# Minibinder mutations against the ATP-binding domain of SUB2

A binder at this site has to cover exposed nonpolar side chains while accommodating the charges and loop backbone groups around them. The target is the helicase ATP-binding domain of the ATP-dependent RNA helicase SUB2 from Debaryomyces hansenii, and the binder is a 63-residue minibinder that meets it with two helices. All structures and binding effects described here are computed, and none is measured.

Target sequence: IPQSILGTDVLCQAKSGLGKTAVFVLSTLQQLDPVPGEISTLVICHTRELAYQIRNEYARFSKYMPDVKTEVFYGGTPITRDLEKLKNKDTCPHIVVATPGRLHALVTEKSIRLNNIKSFVIDECDKVLEAVDMRRDVQDIFRNTPHQKQVMMFSATLSQEIRPVCKKFMQNPLEI

Starting binder sequence: SRLETATSLATEILAYWKRFLIKMYKKNKKKGSSKKEIAEILMDLLGLILELVKNEFEEQLSN

Each design makes one binder mutation in the best design so far and is compared with it.

1. Ile13Phe is computed to be strongly unfavorable. Ile13, in the binder's first helix, rests against target Gly19, and with phenylalanine there the complex has no reliably predicted arrangement. Glycine lets a partner approach the backbone closely, so a rigid ring probably lacks room. Ile13 stays.

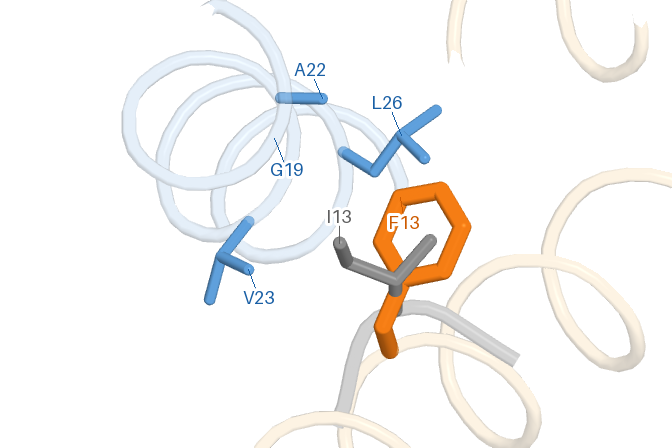
Ile13Phe near target Gly19, Ala22, Val23 and Leu26, with the old side chain in gray, the new one in orange and the target's residues in blue. In every panel, a dashed line is a polar contact in that particular model; the text goes by what most predictions agree on, which may be fewer bonds.

2. Leu52Gly leaves predicted binding about the same. In the second helix, Leu52 lies against target Leu18 and Ala22, whereas glycine only grazes target Gly19. Binder Glu59 also loses a backbone hydrogen bond to target Lys15. The contacts do not explain why these losses cost so little, and the mutation is not kept.

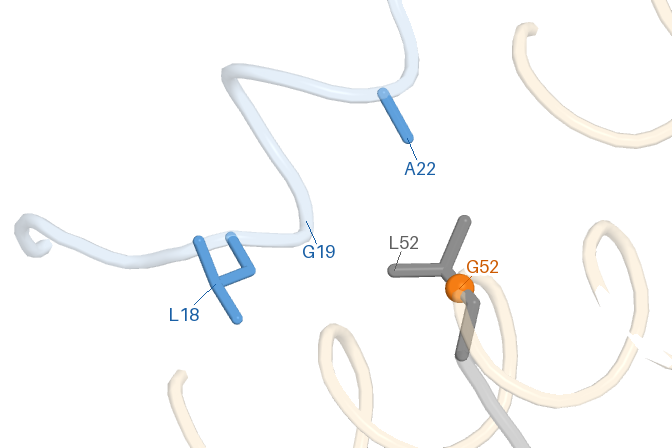
Leu52Gly beside target Leu18, Gly19 and Ala22.

3. With Glu12Met, the design is expected to be a much stronger binder. The first-helix glutamate touches target Pro2 and hydrogen-bonds to target Ser4, while methionine packs against target Val10 and Ile176. Nearby, binder Ser8 reaches target Ile176, binder Ile13 meets target Val23, and binder Tyr16 switches its hydrogen bond from target Ser4 to Gln150. Binder Ala15 leaves target Pro2, and binder Arg2 no longer sits near the like charge of target Lys15. Replacing a carboxylate with a nonpolar side chain likely lets the helix settle onto a hydrophobic patch. This becomes the best design so far.

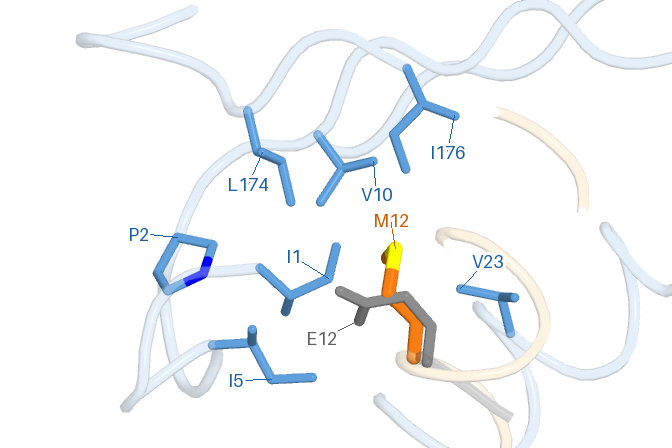
Glu12Met among target Ile1, Pro2, Ile5, Val10, Val23, Leu174 and Ile176.

4. Leu9Gln is computed to be unfavorable. Leu9, in the first helix, packs against target Cys12 and Leu18, but glutamine makes only glancing contact with target Ala14, Gly19, Lys20 and Val23. The amide seems to give up nonpolar packing without finding a hydrogen bond in return, and leucine is retained.

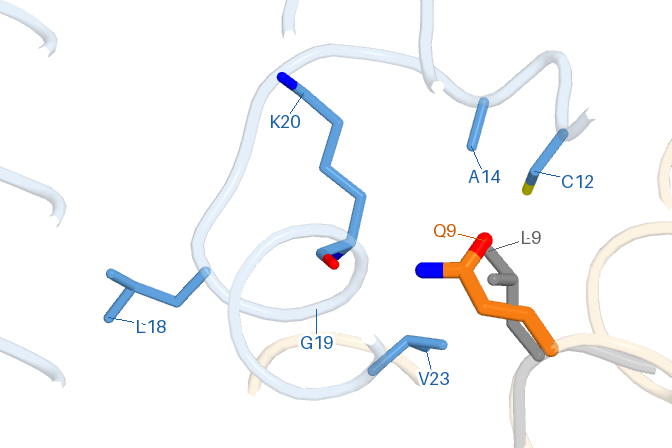
Leu9Gln with target Cys12, Ala14, Leu18, Gly19, Lys20 and Val23.

5. The computed effect of Thr11Lys is neutral. Threonine on the first helix touches target Ile1, while lysine finds no lasting partner, and binder Leu52 slips off target Ala22. The threonine contact apparently contributes little. The best design so far is unchanged.

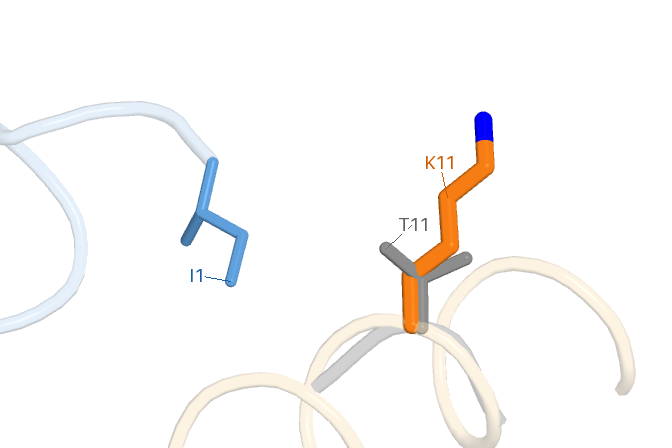
Thr11Lys next to target Ile1.

6. Gln60Phe gives a design expected to bind about equally well. Gln60, late in the second helix, only brushes target Leu18, and phenylalanine makes no persistent contact. Binder Ile49 also loses touch with target Phe61. A nonpolar ring presumably offers little without a surface to lie on, and it is not carried forward.

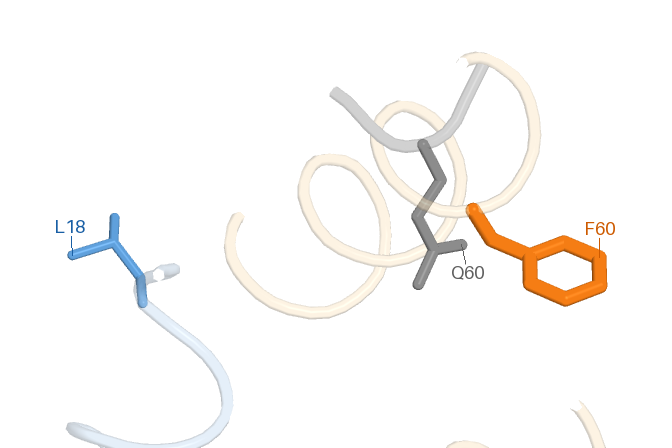
Gln60Phe near target Leu18.

7. Asp44Pro is expected to make a weaker binder. From the second helix, Asp44 forms a salt bridge with target Lys63 and both hydrogen-bonds to and packs against target Tyr64. Proline does none of this. Binder Leu45 and Leu52 also lose target Tyr64 and Ala22, respectively, and binder Arg2 again approaches target Lys15. Proline lacks the backbone NH that a helix uses, so the cost could reflect distortion as well as lost contacts. Asp44 stays.

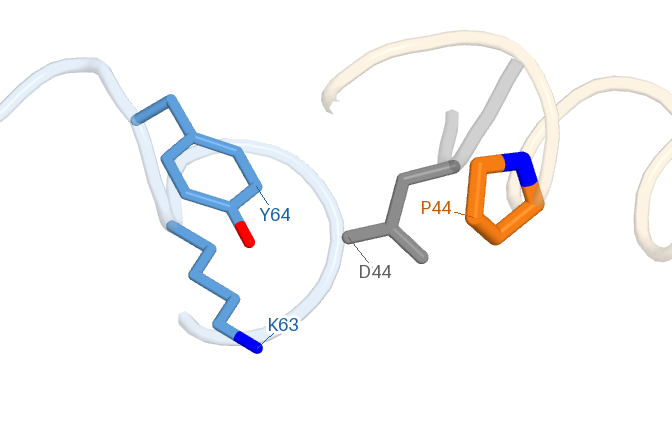
Asp44Pro opposite target Lys63 and Tyr64.

8. Trp17His is computed to be neither favorable nor unfavorable. The first-helix tryptophan leans on target Leu26, which the smaller histidine ring scarcely reaches. This suggests that the indole's packing brings little net benefit. Histidine is not adopted.

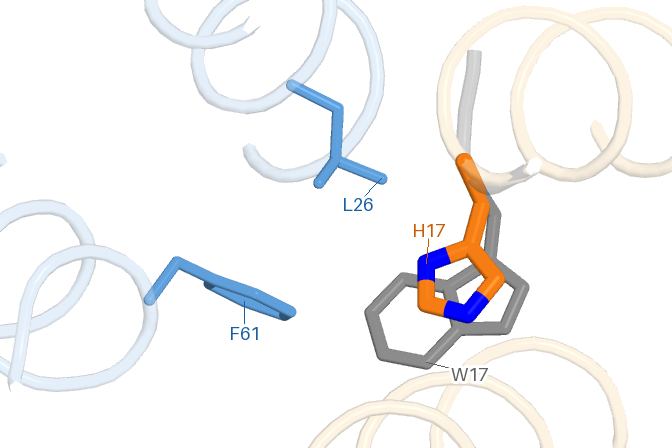
Trp17His with target Leu26 and Phe61.

9. Lys27Asn makes little difference to predicted binding. The first-helix lysine pairs with target Asp67, whereas the shorter, neutral asparagine has no regular partner. Binder Leu52 again loses target Ala22. Water may compete well enough with this salt bridge that it adds little. The mutation is set aside.

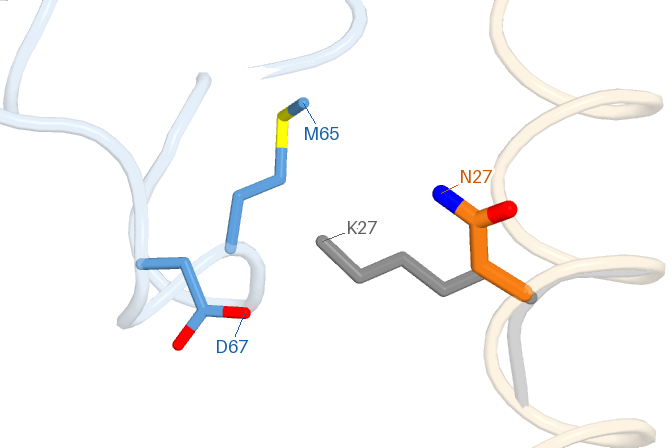
Lys27Asn near target Met65 and Asp67.

10. After Met12Val, expected binding is about the same. Valine trades methionine's contacts with target Val10 and Ile176 for target Ile1 and Val23, while binder Ser8 and Leu52 lose target Ile176 and Ala22, respectively. Since two differently shaped side chains serve alike, the advantage over glutamate probably comes from being uncharged and nonpolar. Methionine remains.

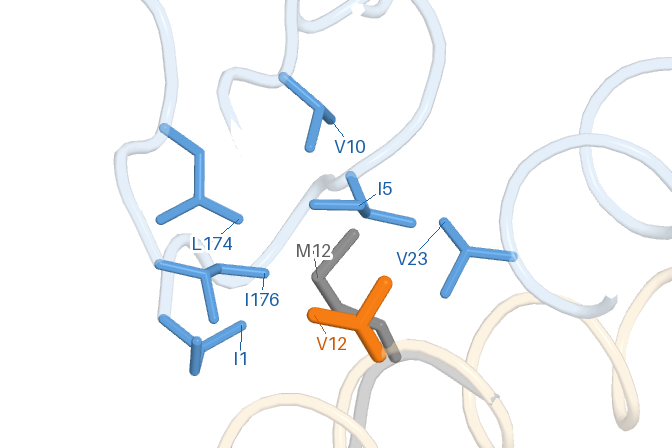
Met12Val among target Ile1, Ile5, Val10, Val23, Leu174 and Ile176.

11. The Tyr16Val design is expected to be a weaker binder. Tyr16 extends from the first helix across target Ile5, Val23, Leu26, Ser27 and Gln30, and hydrogen-bonds to the target's Ile5 backbone and Gln150. Valine reaches target Leu6, Leu26 and Ser27 but can form neither bond. Binder Ser8 and Met12 also lose target Ile176 and Val10, respectively. Both the ring and its hydroxyl may matter, though this mutation cannot separate them. Tyrosine is kept.

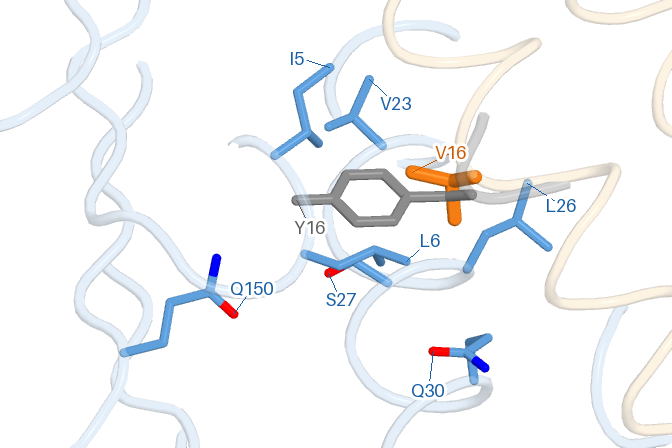
Tyr16Val with target Ile5, Leu6, Val23, Leu26, Ser27, Gln30 and Gln150.

12. Phe20Gln is computed to be highly unfavorable. Phe20, one turn further along the first helix, nestles against target Leu26, Leu29, Gln30 and Met65. The glutamine variant cannot be placed on the target with confidence, so its contacts are unknown. This largely hydrophobic patch likely anchors the binder and suits an amide poorly. Phe20 stays.

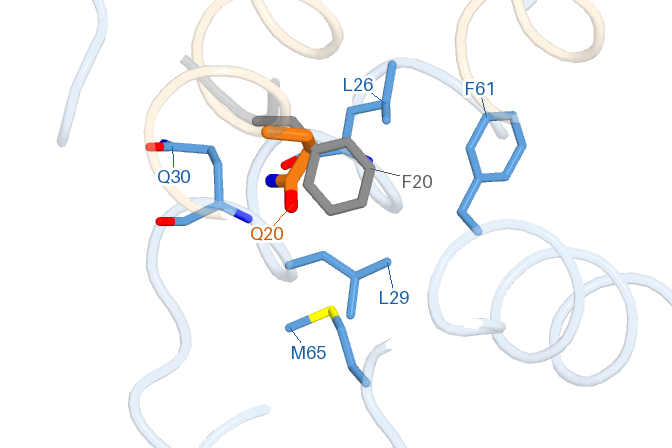
Phe20Gln, overlaid on the earlier design's pose, with target Leu26, Leu29, Gln30, Phe61 and Met65.

13. Lys23Ile is computed to be unfavorable. The first-helix lysine hydrogen-bonds to the backbone of target Gln30 and Leu32, forms a salt bridge with target Asp33, and lies along Gln30. Isoleucine keeps only the packing, and the salt bridge from binder Lys27 to target Asp67 also disappears. These target oxygens appear to need a long, positively charged donor, and lysine is retained.

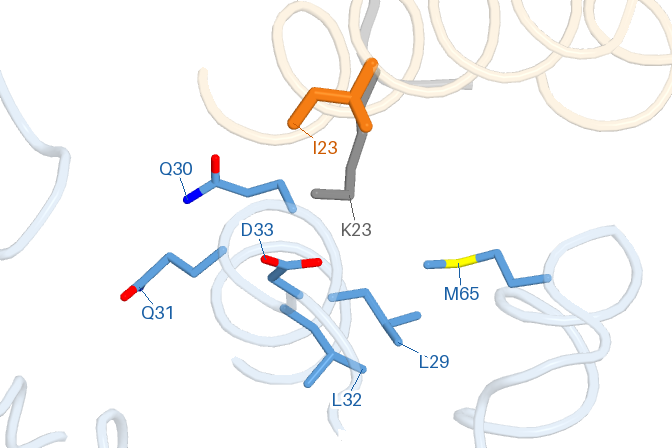
Lys23Ile beside target Leu29, Gln30, Gln31, Leu32, Asp33 and Met65.

14. Trp17Gly is expected to give a much stronger binder. Glycine has only faint contact with target Leu26, where tryptophan packs, but its neighbors shift. Binder Ile13 moves from target Val23 to Ala22, and binder Phe20 gains target Phe61 as binder Ile49 loses it. Removing the side chain plausibly lets the first helix seat better, while histidine may remain too bulky to do the same. This is now the best design so far, carrying Glu12Met and Trp17Gly.

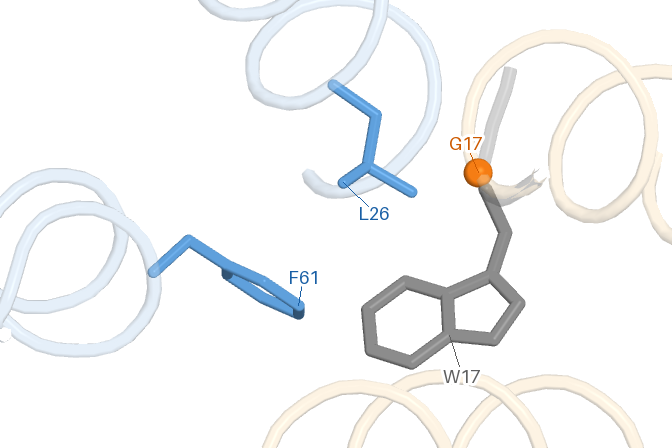
Trp17Gly with target Leu26 and Phe61.

15. Glu59Gly is computed to be roughly neutral. Near the end of the second helix, glutamate skims target Lys15, Ser16 and Gly17, and glycine skims only Lys15. Binder Glu56 gains packing against target Gly19. There seems to be little to lose at position 59 in this design, and Glu59 is left in place.

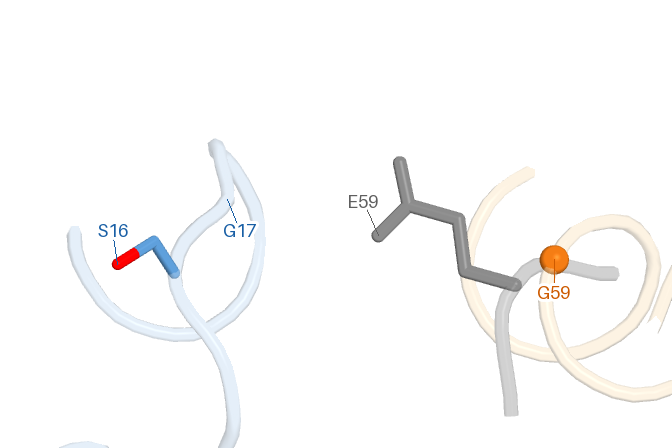
Glu59Gly near target Ser16 and Gly17.

16. With Ile49Arg, a much weaker binder is expected. Ile49 packs from the second helix against target Leu26, while arginine hardly engages target Leu26 or Phe61. Binder Leu9, Ile13 and Tyr16 gain contacts with target Cys12, Val23 and Gln30, respectively, but these do not compensate. The likely cost is a large charged group on a nonpolar surface with no partner. Isoleucine stays.

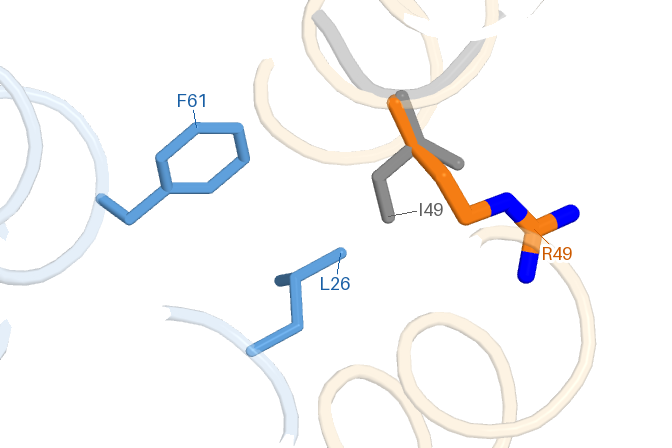
Ile49Arg facing target Leu26 and Phe61.

17. Met24Gln leaves expected binding essentially unchanged. The first-helix methionine touches target Tyr64 and Met65. Glutamine keeps the Met65 contact, and binder Ser62 gains a hydrogen bond to target Lys15. A polar side chain of similar length appears adequate here, but the mutation is not carried forward.

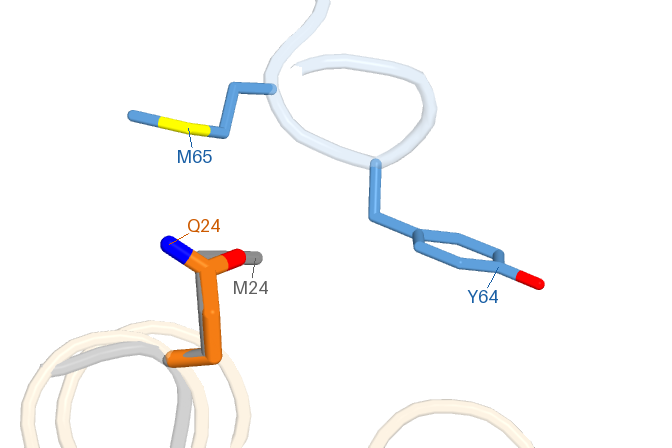
Met24Gln beside target Tyr64 and Met65.

18. Glu56Ala is computed to be favorable. At this second-helix position, both residues only graze target Gly19. The difference appears at binder Glu59, which now packs against target Gly17 and hydrogen-bonds to the backbone of target Leu18 and Gly19. Removing a neighboring negative charge may let Glu59 approach that backbone, and alanine's preference for helices may also help. The mutation is kept.

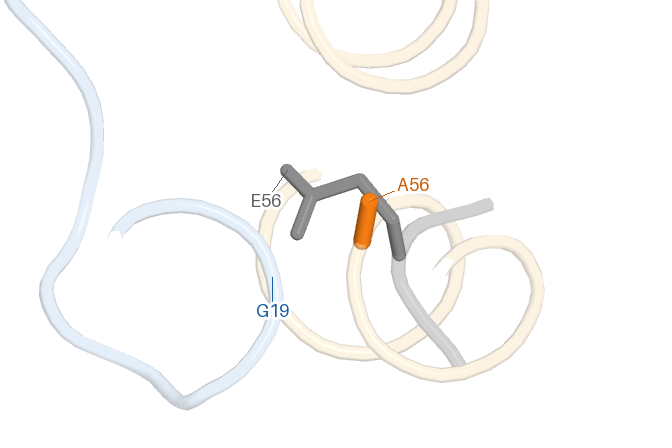
Glu56Ala next to target Gly19.

The best design overall is design 18, which combines Glu12Met, Trp17Gly and Glu56Ala. It is expected to be a much stronger binder than the starting design, and its interface is predicted with confidence.

Final binder sequence: SRLETATSLATMILAYGKRFLIKMYKKNKKKGSSKKEIAEILMDLLGLILELVKNAFEEQLSN

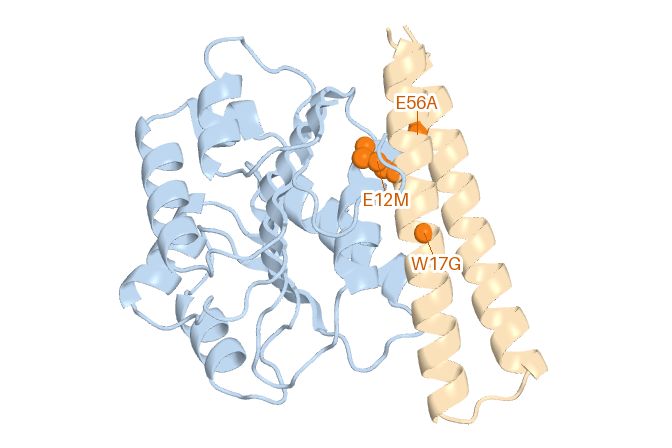
The whole final complex, with the target in pale blue, the binder in pale orange and the side chains that differ from the start as orange spheres.

The predictions favor a nonpolar core carried mainly by the binder's first helix. That means leucine at position 9, a nonpolar residue such as methionine or valine at 12, isoleucine at 13, tyrosine at 16 for packing and hydrogen bonds, and phenylalanine at 20, supported by Ile49 from the second helix. Glycine does better at 17 than either ring tried. Around this core, they favor binder Lys23 against the target's backbone oxygens and Asp33, and binder Asp44 against target Lys63 and Tyr64. Alanine is preferred to glutamate at 56, apparently because it helps binder Glu59 reach the target's backbone.

Binder positions 11, 24, 27, 52, 59 and 60 each tolerate the one substitution tried, although the result at 59 comes from a design that still has Glu56. The changes to avoid, by these predictions, are glutamate at 12, arginine at 49, polar amides at 9 or 20, rings at 13 or 17, short aliphatic replacements at 16 or 23, and proline at 44.